Scientist: The target is an OsmC-like protein from Cardiobacterium, possibly just one domain of it, with this sequence: MPTIRVEHLGALRNCATRYDNQSSVVSDAPAGSGGKGEHFSPLDHFAAALAFCCLTQMAKKAAAQGIDNLAVSADVGKNMANDPLRVSEIIIDFHLSRTLDTGTRRIIETAARHCPVANSLSAELMQTMRFHYDI

The starting design is a minibinder of 88 residues: DEDYDDANKFYNALRRFLRRHGRQLNPEDLLDLDIKDDDGPEEILDKVARLIADKYGIDRDDFVRYARKEFGSDEALVKAIRAMNKLF

Here is the predicted structure of the unmutated complex.
């Protein structure tokens, strides 16, 4: 049963809408590729999905450790490869509180590396995760 | 930073290897890896190969052959294993 409708709106812009609650996201082709470049590209959405999943699992595991509302942010990049054109690597730099104890750090890092999106991506796609306890 | 890059390189290579053998890497399995500061390169490689064989039932020689090909030298491979063990 489909859960999402995706439509091309013209000018290489697409909109995905959830049937159950009408929430939506938009993608643009980048300006350098003939699009408007005003919204996330499809590959921006792809890379962000990994980071979203990591943050969600980290926050859930932190809550189980008694830390409600885990303070975390992430900087996300991607590298491309050719033949075929594809994402070859997603790089995520997580920034977390320096006050987290060693046991909690280990639990949340494991949660990020084993999140459902991470488990679903091609094994050939390199996932590079770095954890900075600096906020 | 270099240590994180090395650690991620080995972790991703291990995940690729296991997926090619129909297995899913569980990061918690790596907690049983007991690499000591004074372990030599051969000892480190043996510890990892034994862990992979024990946890996933894959031939030790297949893992070693794959890992050597991925890293080009035992020196690079051992450096990456140490980085992963330190940071996990």
């Amino acid at each position: 049963m489909p859960t999402i409708r995706v439509e091309h709106l013209g000018a290489l812009r697409n909109c995905a809408t959830r049937y159950d609650n009408q929430s939506s996201v938009v993608s643009d082709a980048p300006a350098g590729s003939g699009g408007k470049g005003e919204h996330f590209s499809p590959l921006d959405h792809f890379a962000a999905a990994l980071a979203f999943c990591c943050l969600t699992q980290m926050a859930k595991k932190a809550a189980a450790q008694g830390i409600d509302n885990l303070a975390v942010s992430a900087d996300v990049g991607k590298n491309m490869a050719n033949d075929p054109l594809r994402v070859s690597e997603i790089i995520i730099d997580f920034h977390l509180s320096r006050t987290l104890d060693t046991g909690t750090r280990r639990i949340i890092e494991t949660a990020a590396r084993h999140c459902p999106v991470a488990n679903s991506l091609s094994a050939e796609l390199m996932q590079t995760m770095r954890f900075h306890y600096d906020i | 930073d270099e240590d994180y890059d090395d650690a991620n390189k080995f972790y991703n290579a291990l995940r690729r290897f296991l997926r090619r053998h129909g297995r899913q890497l569980n990061p918690e399995d790596l907690l049983d890896l007991d690499i000591k500061d004074d372990d030599g390169p051969e000892e480190i490689l043996d510890k990892v190969a034994r862990l992979i064989a024990d946890k996933y039932g894959i031939d030790r020689d297949d893992f070693v052959r794959y890992a050597r090909k991925e890293f080009g030298s035992d020196e690079a491979l051992v450096k990456a294993i140490r980085a992963m063990n330190k940071l996990f």

How does it sit?

Colleague: Its first helix lies along the target strand from Met126 to Phe131 and the loop preceding it. The binder's next loop and second helix meet the target around Arg106, Thr110, His114 and Asn119, and its last residue rests on the target's Arg113. None of these binders has been made or tested, so structures and binding effects alike are computed.

Scientist: Start with Q24F. The binder's loop residue Gln24 hydrogen-bonds to the target's Asn119 and lies against it. Is predicted binding better or worse than for the starting design?

Colleague: Better, so Q24F carries forward. Phe24 gives up the hydrogen bond but still rests on Asn119. The binder's Arg19 now leans on Asn119 too, and its Leu25 makes a backbone hydrogen bond to the target's His114. The ring probably offers a broader surface and helps settle the loop.

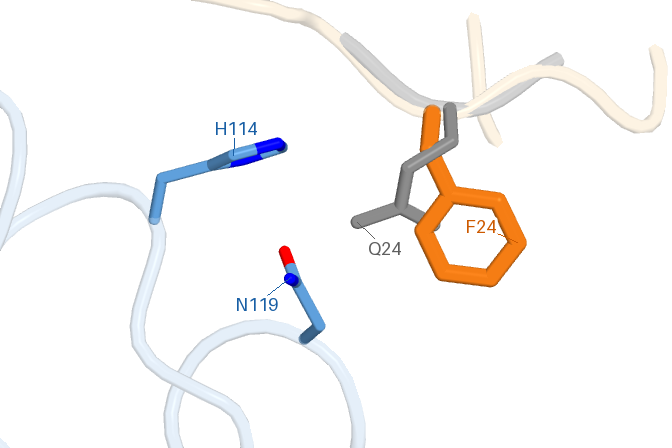
Q24F beside the target's His114 and Asn119, with the old side chain gray, the new one orange and target residues blue. Only one of the repeated predictions is pictured each time, with dashes for its possible hydrogen bonds; the text follows the consensus of the predictions, so the two can differ.

Scientist: Leu87, in the binder's fifth helix, only grazes the target's Glu109. Does predicted binding go up, down or stay flat after L87K?

Colleague: Up, and L87K joins the best design so far. Lys87 also just brushes Glu109, so the contacts don't explain the gain. A positive charge near that acid might help, but no salt bridge appears.

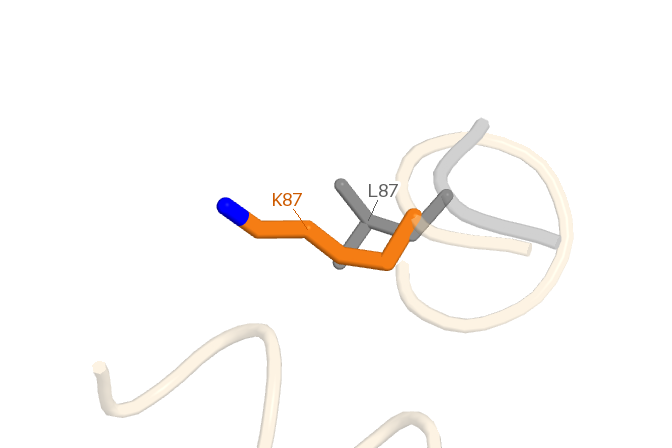
L87K, with no target residue close enough to be drawn.

Scientist: Asn8, in the binder's first helix, lies against the target's Thr128 and hydrogen-bonds to the backbone of Met129. Would you classify N8D as enhancing, reducing or neutral for predicted affinity?

Colleague: Strongly reducing. Asp8 stays on Thr128 but loses the backbone bond, and the binder's Tyr4 loses its own to the target's Phe131. Aspartate matches asparagine in size but cannot donate a hydrogen bond, which may be part of the cost.

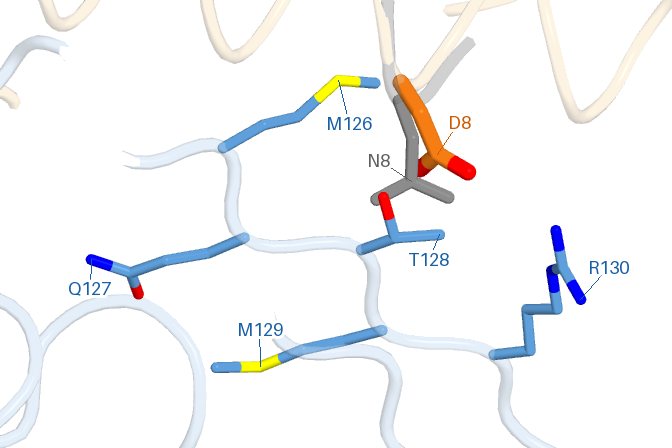
N8D beside the target's Met126 through Arg130.

Scientist: Pro27, in the binder's second helix, sits against the target's Thr110 and His114. Does P27W hurt predicted binding?

Colleague: Yes, it hurts. Trp27 keeps both neighbors, reaches the target's Arg113 and adds a backbone hydrogen bond to His114. The binder's Tyr4 and Asn8 gain hydrogen bonds too. However, its Leu25 loses the bond to His114, Arg19 stops leaning on the target's Asn119, and Phe88 leaves Arg113. The bulky ring seems to make contacts at its neighbors' expense.

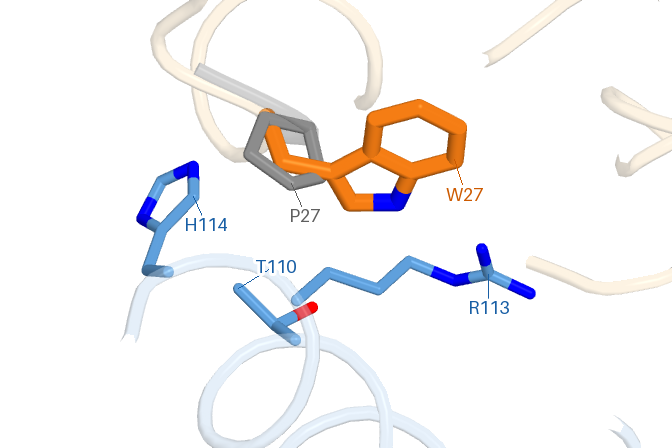
P27W with the target's Thr110, Arg113 and His114.

Scientist: Take P27V, replacing the same proline against Thr110 and His114. Is the prediction better or worse than for the best design so far?

Colleague: Neither; binding looks about equal, and proline stays. Val27 touches the same residues and makes a backbone hydrogen bond to His114. The binder's Arg15 gains a bond to the target's Ser122 backbone, while Arg19 loses some of its hold on the target's Ala118 and Asn119. Compact size apparently matters more here than proline's ring.

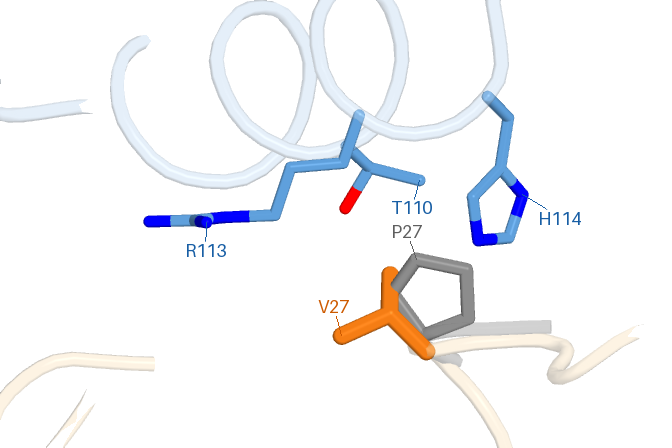
P27V with the target's Thr110, Arg113 and His114.

Scientist: Back to the binder's Asn8, against Thr128 and bonded to the Met129 backbone. After N8Q, is modelled binding up, down or flat?

Colleague: Down, by a lot. Gln8 keeps both contacts and adds a hydrogen bond to the target's Arg113. The binder's Tyr4 gains a bond to the Met129 backbone, while its Asn12 stops lying against the target's Gln127. The contacts hardly explain so large a drop; perhaps the longer side chain disturbs the fit of helix to strand.

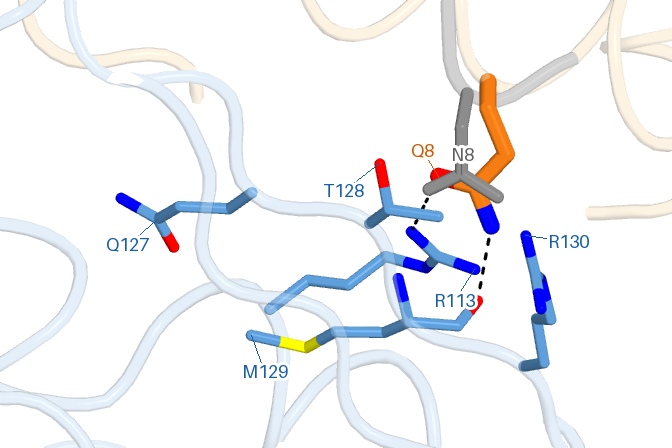
N8Q with the target's Arg113 and Gln127 through Arg130.

Scientist: The binder's last residue, Phe88, rests on the target's Arg113. Is F88Q predicted to be affinity-enhancing, affinity-reducing or neutral?

Colleague: Affinity-enhancing, and it carries forward with Q24F and L87K. Gln88 lies against the target's Arg106 instead. The binder's Asn8 now hydrogen-bonds to Arg113, and its Tyr4 trades the Phe131 backbone bond for one to the target's Glu109. Its Asn12 and Pro27 lose some packing. Removing the ring may free Arg113 for a polar partner, though several contacts shift together.

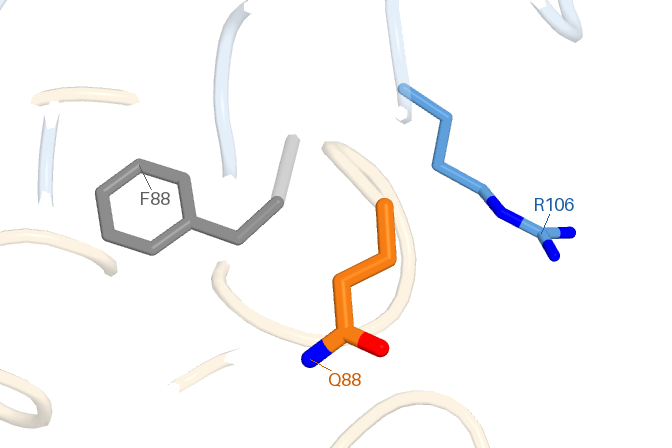
F88Q near the target's Arg106, with the old binder laid onto the new pose.

Scientist: The binder's loop residue Leu25 makes only light contact with the target's His114 and Asn119. Does L25V hurt binding in the prediction?

Colleague: Yes, badly. Val25 makes a backbone hydrogen bond to His114, but the binder's Arg19 no longer leans on Asn119. That is little change for such a loss. Leucine may support the loop's shape in a way that the shorter, branched valine cannot.

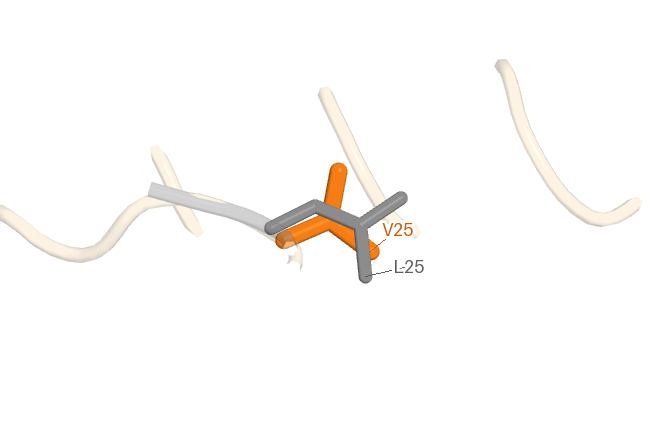
L25V, with no target residue near enough to be drawn.

Scientist: Next door, the binder's Phe24 rests on the target's Asn119. Should we expect better or worse binding with F24S?

Colleague: Far worse. Ser24 has no lasting contact with the target. The binder's Arg19 stops leaning on Asn119, its Arg15 leaves the target's Gln127, and its Glu28 loses a salt bridge to the target's Lys61. With phenylalanine ahead of both glutamine and serine, this site seems to reward a large nonpolar surface.

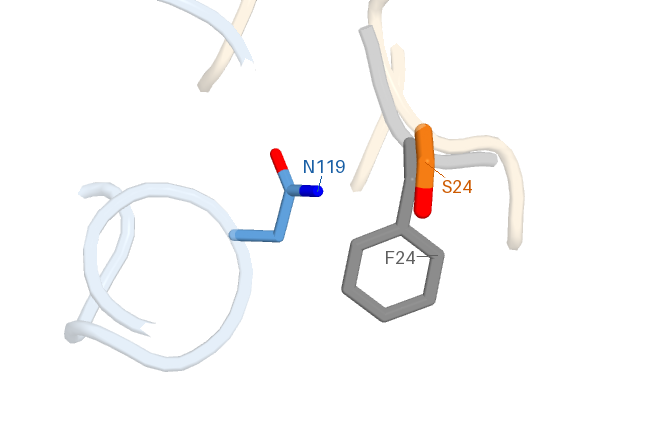
F24S beside the target's Asn119.

Scientist: Arg19, in the binder's first helix, hydrogen-bonds to the backbone of the target's Ala118, Asn119 and Leu121, and lies against Asn119 and Ala123. Up, down or flat for predicted binding after R19E?

Colleague: Sharply down. Glu19 touches only Ala123, with a hydrogen bond to its backbone. Arginine probably suits this spot because it is long and donates hydrogen bonds to the carbonyl oxygens exposed where a target helix ends. Glutamate cannot do that.

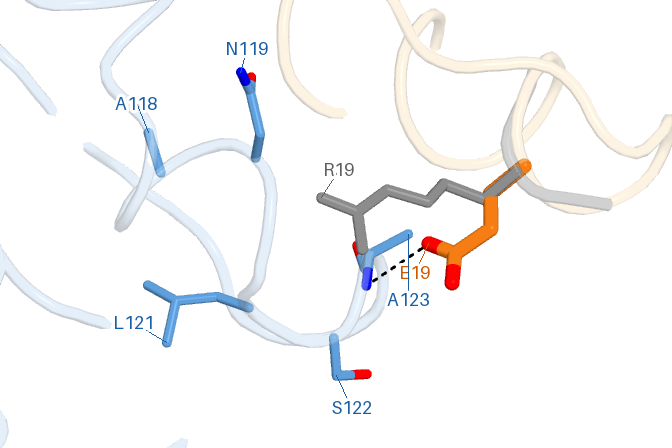
R19E with the target's Ala118, Asn119 and Leu121 through Ala123.

Scientist: In the same helix, Asn12 sits against the target's Met126 and hydrogen-bonds to the Gln127 backbone. How does the prediction classify N12S: enhancing, reducing or neutral?

Colleague: Affinity-reducing. Ser12 just grazes Met126, and the backbone bond is gone. The binder's Arg15 also leaves Gln127, although its Pro27 regains the target's Thr110. Serine is probably too short to stand in for the amide at the strand.

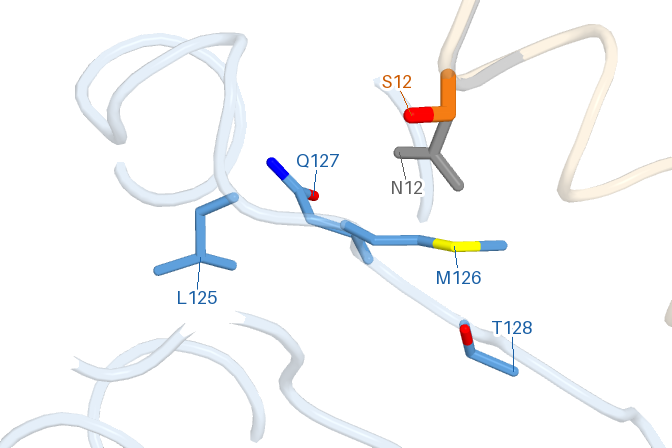
N12S beside the target's Leu125 through Thr128.

Scientist: The binder's Asn8 now hydrogen-bonds to the target's Arg113 and Met129 backbone, and lies against Thr128 and Met129. Does N8E hurt predicted binding?

Colleague: Yes, severely. Glu8 forms a salt bridge with Arg113 and keeps the strand contacts, but the binder's Tyr4 loses hold of the target's Glu109 and Phe131. Aspartate, glutamine and glutamate all fare far worse here, which suggests that both asparagine's length and its neutral amide matter.

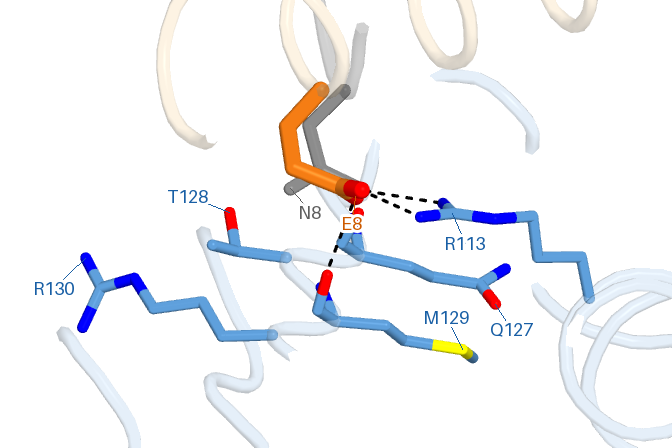
N8E with the target's Arg113 and Gln127 through Arg130.

Scientist: R19A replaces the binder arginine that bonds to the backbone of Ala118, Asn119 and Leu121. Better or worse modelled binding than the best design so far?

Colleague: Much worse. Ala19 merely brushes the target's Ala123. Since alanine adds no negative charge, the loss with glutamate is unlikely to be repulsion alone. Both variants lack arginine's reach and its bonds to that stretch of backbone.

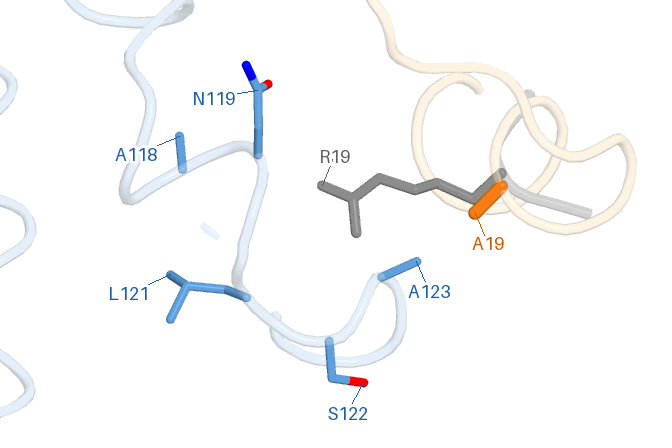
R19A with the target's Ala118, Asn119 and Leu121 through Ala123.

Scientist: Tyr11, in the binder's first helix, lies against the target's Arg113. Is expected binding up, down or flat with Y11E?

Colleague: Far down. The variant has no reliable bound arrangement, so I can't describe new contacts. An aromatic face can stack against arginine's flat, charged end, and an opposite charge apparently doesn't replace that.

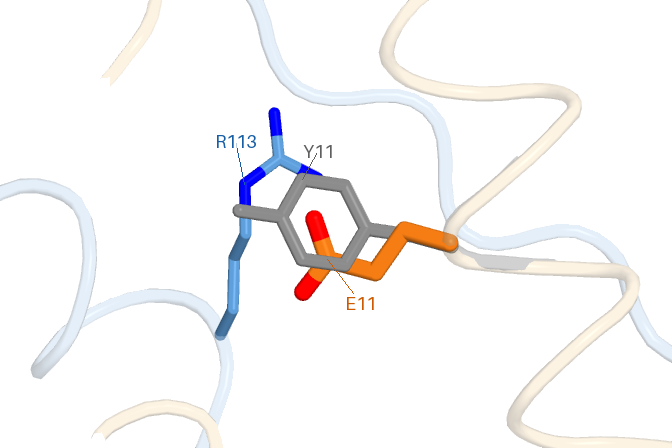
Y11E near the target's Arg113, with the variant laid onto the earlier design's pose.

Scientist: Consider N12D, at the binder asparagine that touches Met126 and bonds to the Gln127 backbone. Enhancing, reducing or neutral for predicted affinity?

Colleague: Heavily reducing, and the binder's placement becomes uncertain. Aspartate has the length that serine lacks, but it cannot donate a hydrogen bond and would bring a charge up against the strand. The site seems to need both reach and a neutral amide.

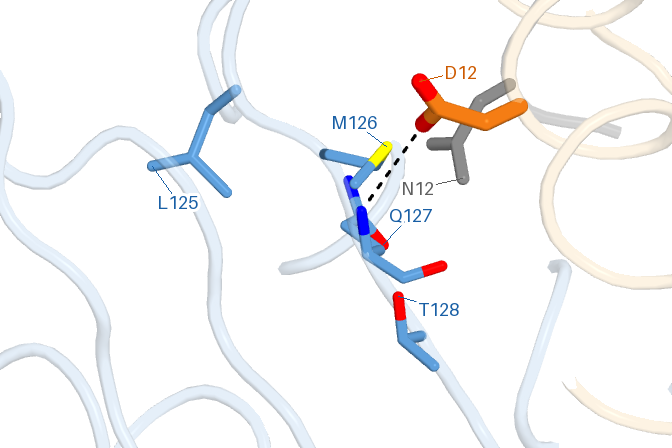
N12D beside the target's Leu125 through Thr128.

Scientist: Arg20, also in the binder's first helix, forms a salt bridge with the target's Glu124. Is R20V predicted to hurt binding?

Colleague: Yes, it hurts. Val20 makes no consistent contact with the target. Losing the charge pair is the simplest explanation, though valine also suits a helix less well than arginine does.

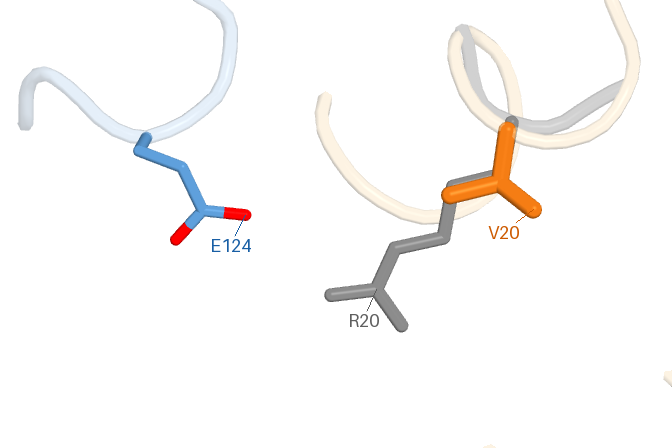
R20V with the target's Glu124.

Scientist: The binder's loop residue Asn26 rests against the target's His114. Does N26L leave predicted binding better or worse?

Colleague: Worse. Leu26 scarcely reaches His114, and the binder's Leu25 settles against it instead. The binder also loses the contacts of Arg16 with the target's Ala123, Pro27 with Arg113, and Glu28 with Lys61. Asparagine often caps the start of a helix, so it may help position the binder's second one.

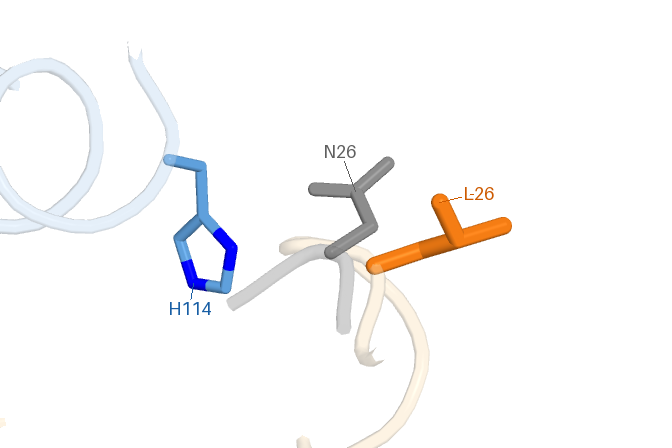
N26L beside the target's His114.

Scientist: Now L25E, at the binder leucine that lightly touches His114 and Asn119. Predicted binding: up, down or flat?

Colleague: Steeply down, with no trustworthy placement on the target. Together with valine, this suggests that leucine's shape and nonpolar character support the binder's loop. Its slight target contacts don't account for either loss.

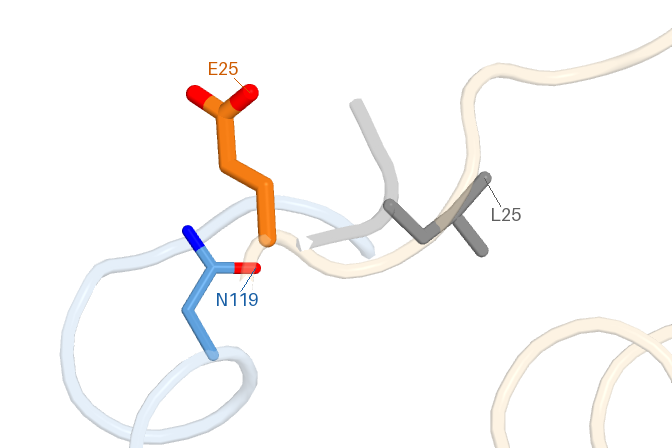
L25E near the target's Asn119.

Scientist: The binder's Gln88 lies against the target's Arg106. Would you class Q88K as enhancing, reducing or neutral for computed affinity?

Colleague: Reducing. Lys88 only skims Arg106. The binder's Arg15 leaves the target's Gln127 and its Glu28 loses the salt bridge to Lys61, while its Pro27 regains Thr110. Like charges probably repel here, and neutral, polar glutamine fares better than either lysine or phenylalanine.

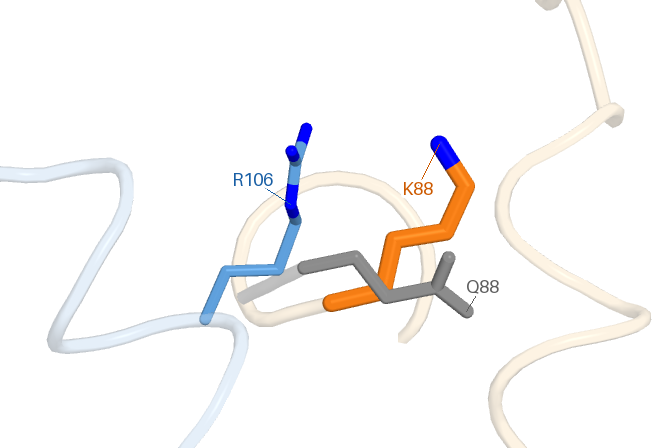
Q88K beside the target's Arg106.

Scientist: Which design is best overall?

Colleague: The one with Q24F, L87K and F88Q. It is predicted to bind far better than the starting design, with a confidently modelled interface. Its sequence is: DEDYDDANKFYNALRRFLRRHGRFLNPEDLLDLDIKDDDGPEEILDKVARLIADKYGIDRDDFVRYARKEFGSDEALVKAIRAMNKKQ

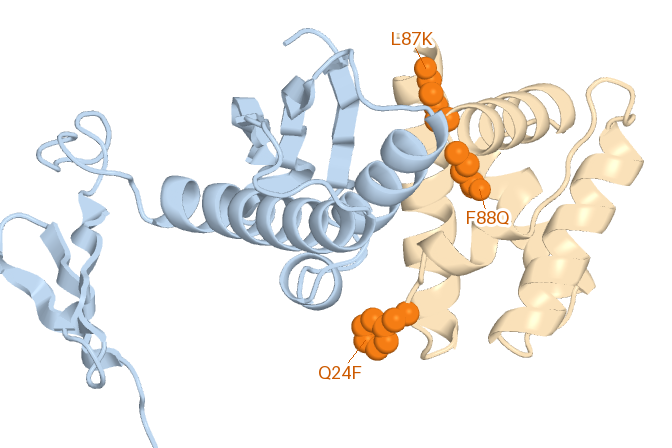
The whole final complex, with the target pale blue, the binder pale orange and the side chains that differ from the start as orange spheres.

Scientist: So what does this target want from a binder?

Colleague: The predictions favor a helix that hydrogen-bonds to the target's exposed backbone, using asparagines at binder positions 8 and 12 along the strand and arginine at 19 around the target's Asn119. They also favor an aromatic Tyr11 against the target's Arg113 and a positive Arg20 opposite its Glu124. The binder's Tyr4 and Asp5 contact the target around Arg130, but no variant probes them.

In the binder's loop and just beyond, they favor a large nonpolar side chain at 24, leucine at 25, asparagine at 26 and something compact at 27. At the tail, they prefer lysine at 87 and neutral glutamine at 88.

They argue against acidic residues at binder positions 8, 11, 12, 19 and 25, shorter side chains at 12, 19, 20, 24 and 25, extra length at 8, bulk at 27, and a positive side chain facing the target's Arg106. A new hydrogen bond or salt bridge need not improve predicted binding, especially when neighboring contacts are lost along the way.